# Shaping a helical minibinder against the toxin HigB-1

Target, HigB-1 from Bacteroidota: MTLVTRKDMISSFGSKATEQIWNGIRVKKIPIEVQNVGRRKLRMLNNSQDISDLRIPPSNRLEKLSGKLSDYYSIRINKQWRIMFLWDKGNASEVEIIDYH

Starting binder, 78 residues: MTAAALAGRSPEEVANIARLSIFAGYALLDEAGDDRRRWRRARRAYRRVLRALRRDPKLSPRTRLRADDLYEFLREPQ

The site centres on a target helix carrying the basic R39, R40, K41 and R43, followed by M44 and N47. Nearby lie the target's acidic D53, nonpolar I56 and P57, and an N-terminal stretch around D8. The starting binder meets this surface with its first and third helices.

All structures and binding changes here are computed predictions, unconfirmed by measurement. Each design mutates the parent, the best binder so far, and residues belong to the binder unless marked as the target's.

## The first helix and the tail

Problem: Should we expect I22A+Y26L+L29M+R66M to boost binding?

Solution: No, expect about the same binding, so the parent stays. In the first helix, A22 lets go of target N47, L26 packs against target M44 instead of R43, and M29 finds no steady partner. In the third, M66 trades a salt bridge to target D8 for contact with target N47. The binder shifts, and gains may offset losses.

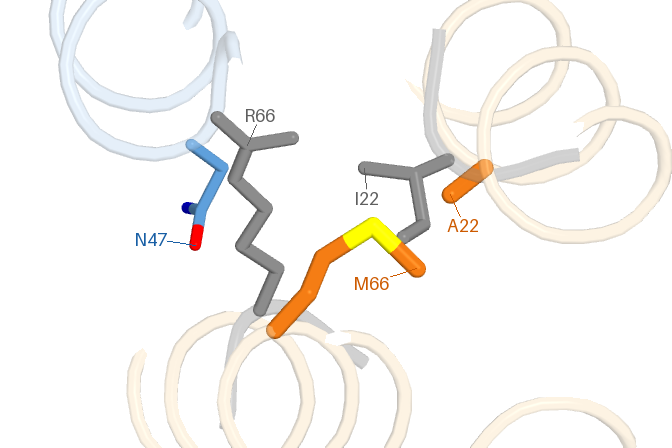
R66M and I22A near target N47, with old side chains gray, new ones orange and target residues blue. These views use one predicted model apiece and draw its polar contacts as dashes; only those that persist from model to model count as bonds in the text.

Problem: Would A27L compromise the binder's hold?

Solution: Yes, a weaker hold is predicted. A27, in the first helix, only grazes target M44 and P57, and with leucine there the binder cannot be placed reliably. The larger side chain may not fit this arrangement.

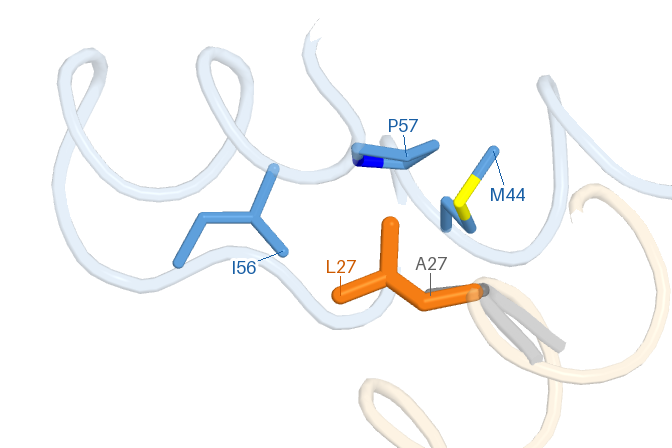
A27L with target M44, I56 and P57.

Problem: Does E76R strengthen or weaken the complex?

Solution: It is predicted to strengthen it, and this design becomes the parent. Neither side chain at this tail position holds the target steadily, so the benefit may be indirect. Elsewhere, Q78 gains a hydrogen bond to target R39, and D30 settles against target K41.

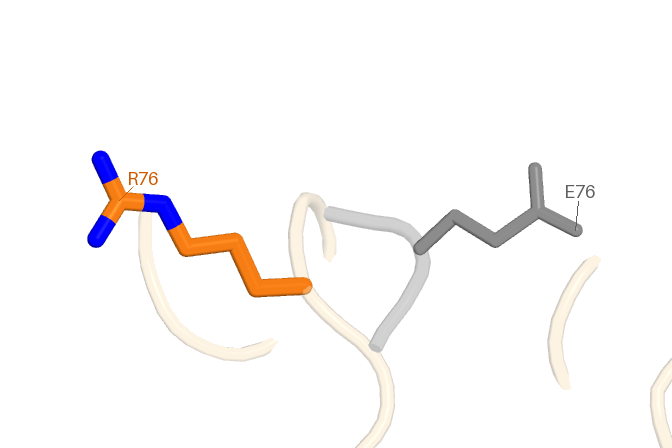
E76R, with no target residue close enough to draw.

Problem: Does the A27F variant outperform the parent at binding?

Solution: No, it is predicted to underperform. The ring reaches target P57 and P58, but the binder moves, separating R19 from target Q49 and I22 from target N47. Making room for it seems to cost more than the new contacts repay.

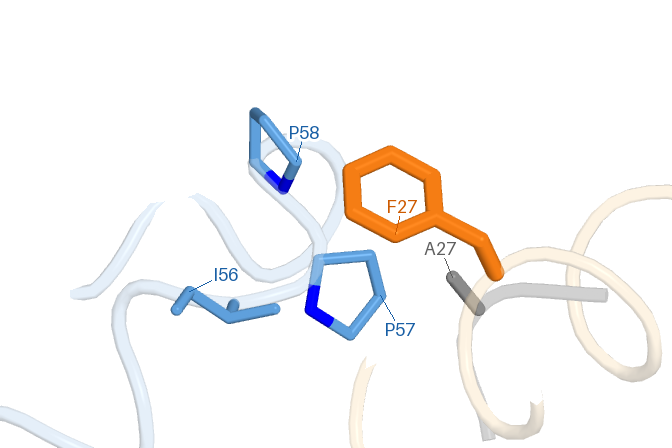
A27F with target I56, P57 and P58.

## Along the first and third helices

Problem: Should we expect F73D to boost binding?

Solution: Yes, a boost is predicted, and the mutation carries forward. In the third helix, D73 keeps the ring's contact with target R40 and adds a salt bridge to target R39. A negative charge plausibly suits this basic patch.

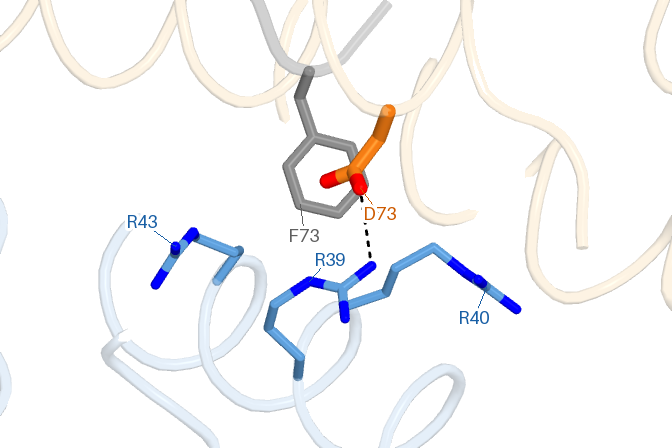
F73D with target R39, R40 and R43.

Problem: Would R62V loosen the binder's grip?

Solution: Yes, the grip is expected to loosen. R62, in the third helix, forms a salt bridge with target D8, while the short, uncharged valine makes no lasting contact. Losing that pair, along with a backbone hydrogen bond between R19 and target N47, may explain the decline.

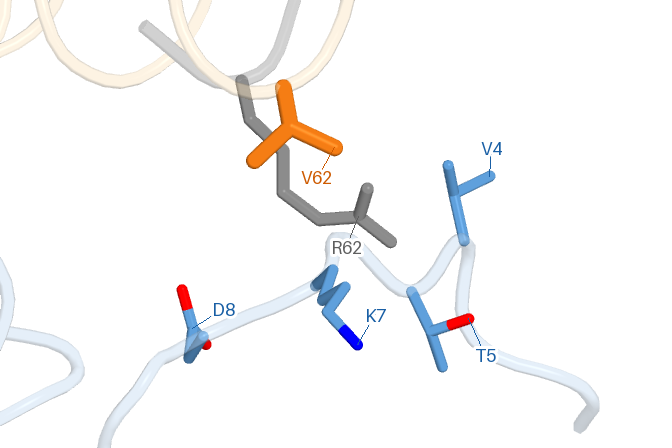
R62V with target V4, T5, K7 and D8.

Problem: With R76 and D73 in place, does A27L strengthen or weaken the complex?

Solution: It weakens the modelled complex. Leucine touches target I56 and P57, where alanine reaches only the proline. However, F23 loses target L54, and D30 loses target P57 and S59, suggesting that the bulk disturbs its neighbours.

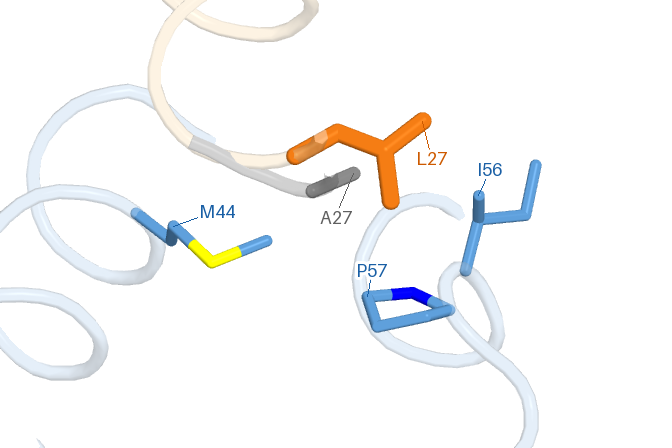
A27L beside target M44, I56 and P57.

Problem: Does I22L+F23R+D30R+L65H bind better than the parent?

Solution: No, it is predicted to do far worse, with no dependable placement. In the parent, I22 meets target N47, L65 meets target V4, and F23 nestles among target M44, D53, L54 and I56. D30R also puts a positive charge where aspartate pairs with target K41. Repulsion and lost packing are both plausible, but no single mutation can be blamed.

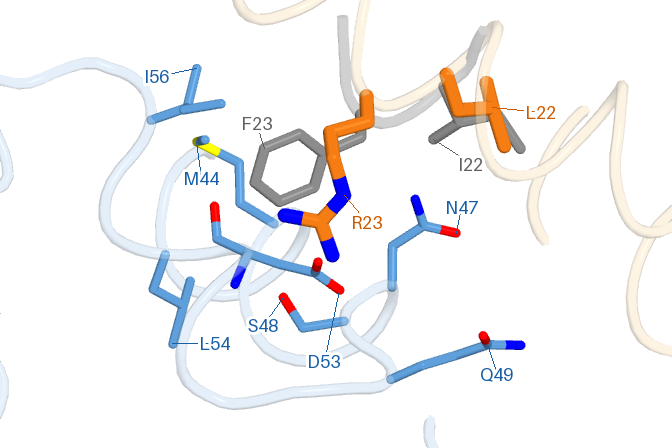
F23R and I22L with target M44, N47, D53, I56 and their neighbours.

Problem: Should we expect D69P to improve binding?

Solution: No, expect a steep decline. D69, in the third helix, forms salt bridges with target R6 and R43. Proline still touches the latter but offers no charge, and it may also distort the helix.

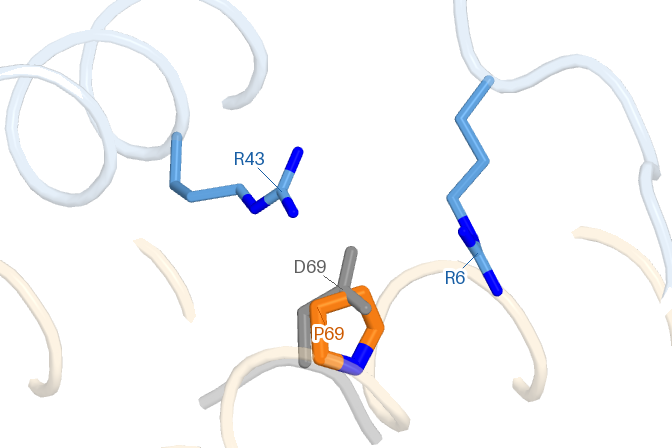
D69P with target R6 and R43.

Problem: Would D69G compromise the hold?

Solution: Yes, the predicted hold is far weaker. Glycine loses the salt bridges and keeps no steady contact, and the binder shifts. Both replacements point to the value of the carboxylate, although glycine, like proline, is also a poor helix former.

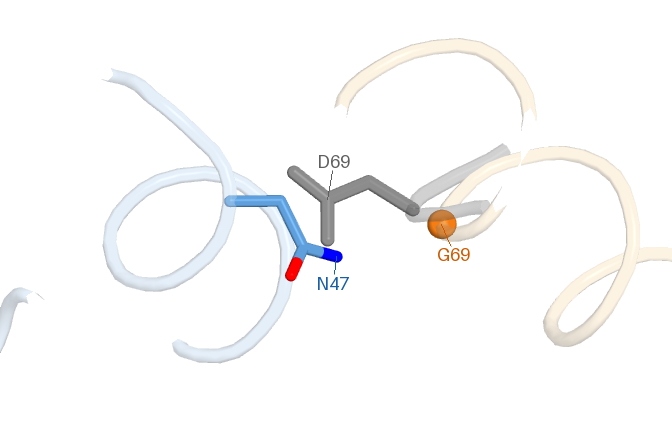
D69G with target N47.

Problem: Does A27L+R62V+R66I+D73F strengthen or weaken the complex?

Solution: It strengthens the computed complex, and all four mutations enter the parent. The binder repositions, giving up the salt bridges from R62 and R66 to target D8 and from D73 to target R39. I66 now lies against target N47 and Q49, F73 spans target R39, R40 and R43, and L27 covers target I56 and P57. V62 only brushes the surface, while D69 and the G33 backbone gain hydrogen bonds to target N47 and R40, respectively.

A27L and R62V each do worse alone, and D73F undoes an earlier gain. These nonpolar side chains probably work together in the new orientation, and none can take the credit individually.

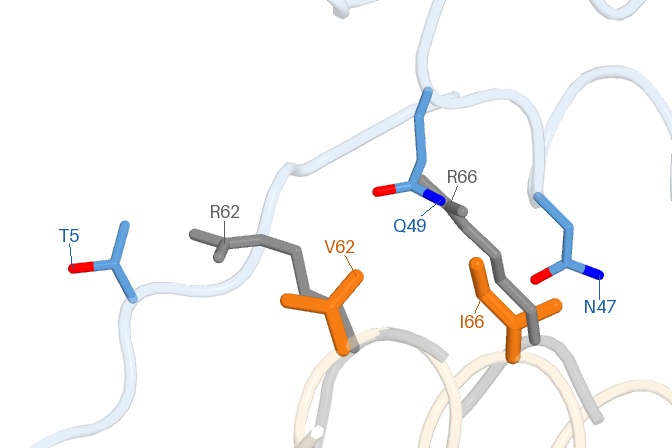
R66I and R62V with target T5, N47 and Q49.

## The central contacts and their surroundings

Problem: Does F23M+G33D+V62Q+L65M outperform the parent at binding?

Solution: No, it is predicted to fall far short. M23 keeps the ring's partners, target D53 and I56, and the loop residue D33 replaces a backbone hydrogen bond to target R40 with a salt bridge. Q62 reaches target Q49, and M65 contacts target V4 instead of R6. These contacts do not explain so large a drop.

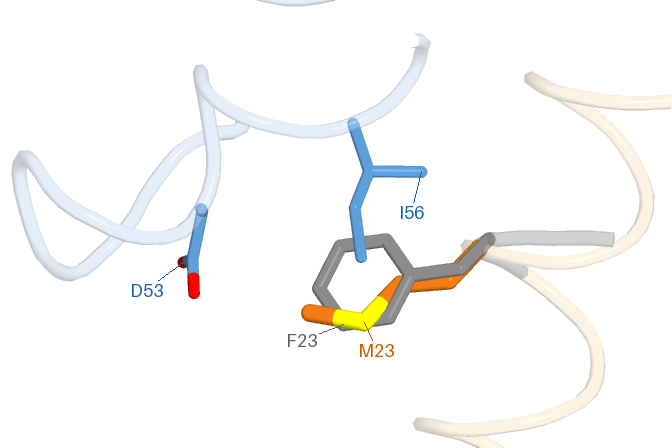
F23M with target D53 and I56.

Problem: Should we expect F23R+T63P+I66R+Q78R to boost binding?

Solution: No, expect a sharp decline, with no reliable bound arrangement. Arginines replace F23, which rests on target D53 and I56, and I66, which rests on target N47 and Q49. T63 and Q78 have little contact to lose, though proline could disrupt the third helix. The effects cannot be separated.

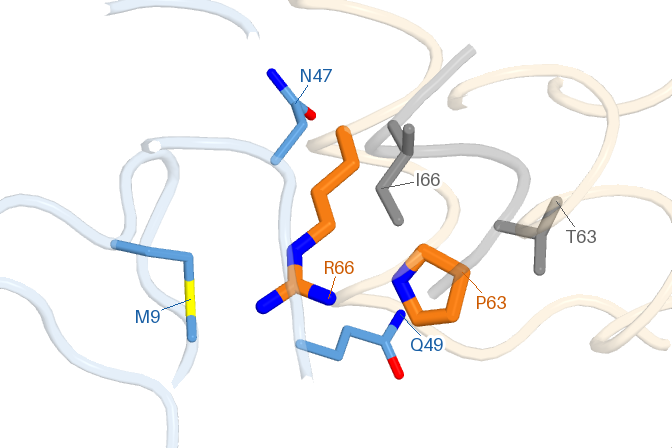
I66R and T63P with target M9, N47 and Q49.

Problem: Would V62T compromise the binder's hold?

Solution: Unlikely; the predicted hold is about the same, and the parent keeps valine. Valine skims target T5 and Q49, and the similarly sized threonine skims target R6 and Q49. With so little contact, an added hydroxyl seems to matter little.

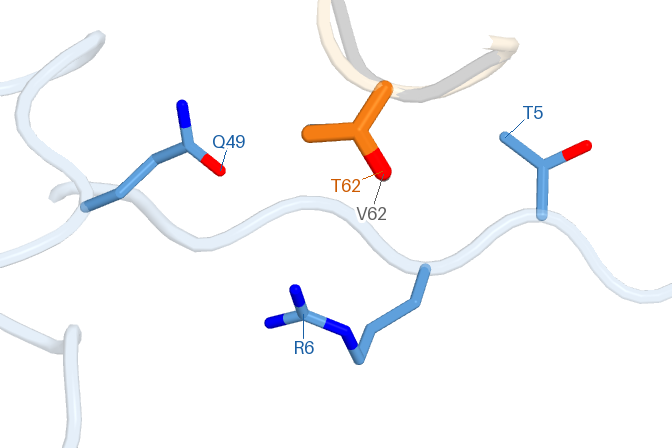
V62T with target T5, R6 and Q49.

Problem: Does F23R+W39R+I66R+L70V strengthen or weaken the complex?

Solution: It greatly weakens the modelled complex. R23 forms a salt bridge with target D53, but no longer covers target I56. R66 leaves target N47 and Q49 for a hydrogen bond to the backbone of target K7. W39R removes the second helix's tryptophan from target R40, and L70V loses a light touch on target R43 and N47. The binder shifts, and its new polar contacts apparently cannot replace the lost packing.

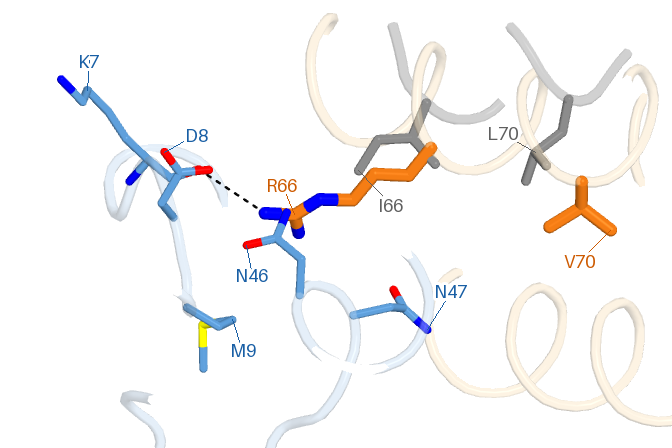
I66R and L70V with target K7, D8, M9, N46 and N47.

Problem: Does R19Y+Y26N+D30Q+I66V bind better than the parent?

Solution: No, predicted binding is far worse, and no trustworthy complex emerges. The mutations remove the charge that pairs R19 with target D53 and the Y26 ring that covers target M44. They also alter D30, which hydrogen bonds to target S59, and shorten I66 beside target N47 and Q49. Any of these could contribute.

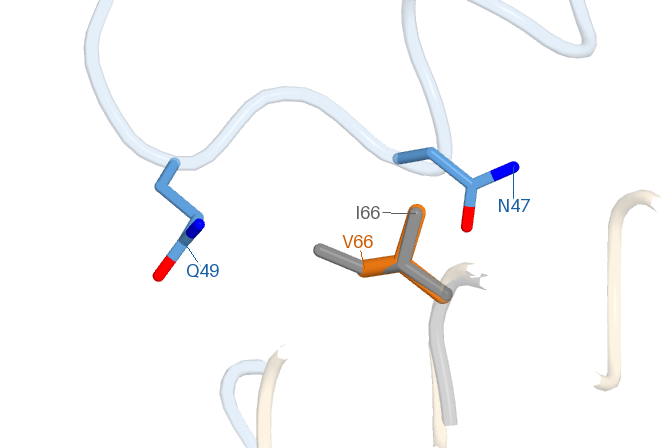
I66V with target N47 and Q49.

Problem: Should we expect E13Q to boost binding?

Solution: No, expect essentially no change, so the parent stands. Neither glutamate nor glutamine at this first-helix position engages the target steadily, which probably makes the charge dispensable.

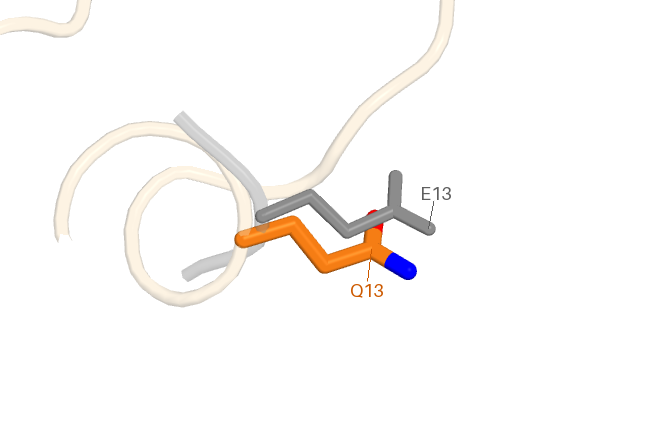
E13Q, with no target residue near enough to show.

Problem: Would L70S loosen the binder's grip?

Solution: Yes, the predicted grip is far weaker, and the binder has no convincing placement. L70 only grazes target R43 and N47, so direct contacts hardly explain this. Leucine may instead support the binder's own helix packing, which a small, polar serine would do poorly.

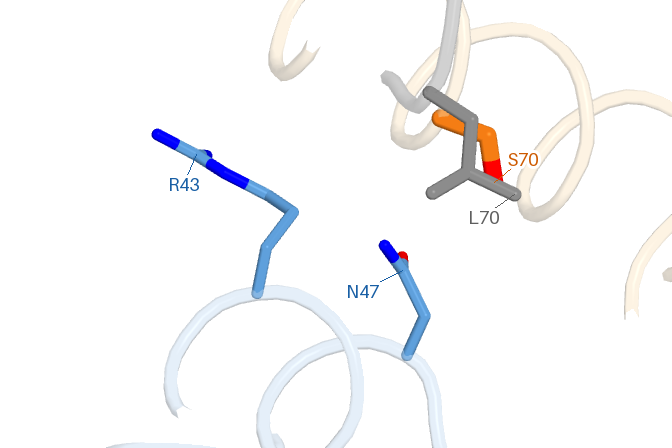
L70S with target R43 and N47.

## The whole interface

The best design is A27L+R62V+R66I+E76R, with position 73 back at phenylalanine. Its complex is modelled with confidence, and it is predicted to bind far better than the starting binder.

Final binder: MTAAALAGRSPEEVANIARLSIFAGYLLLDEAGDDRRRWRRARRAYRRVLRALRRDPKLSPVTRLIADDLYEFLRRPQ

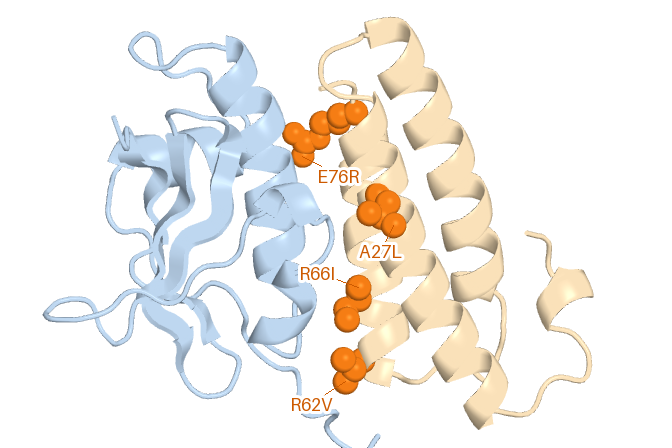
The final complex, with the target pale blue, the binder pale orange and side chains that differ from the start as orange spheres.

On the first helix, the predictions favor aromatic F23 against target D53 and I56, and Y26 against target M44. Flanking them, positive R19 pairs with target D53, and D30 hydrogen bonds to target S59. Further along, the G33 backbone and the W39 ring meet target R40. The evidence for these positions comes from contacts and combined mutations only.

On the third helix, they favor acidic D69 facing target R43 and hydrophobic L70 beside it, both supported by single mutations. Nonpolar I66 against target N47 and Q49, F73 across the target's arginines, and the first helix's L27 over target I56 and P57 are favored as a set, together with a small residue at 62. In the earlier orientation, A27, R62 and D73 do better. The tail prefers arginine to glutamate at 76, despite no steady contact.

The predictions argue against proline or glycine at 69, serine at 70, combinations that replace F23, and added bulk at 27 without the accompanying third-helix changes.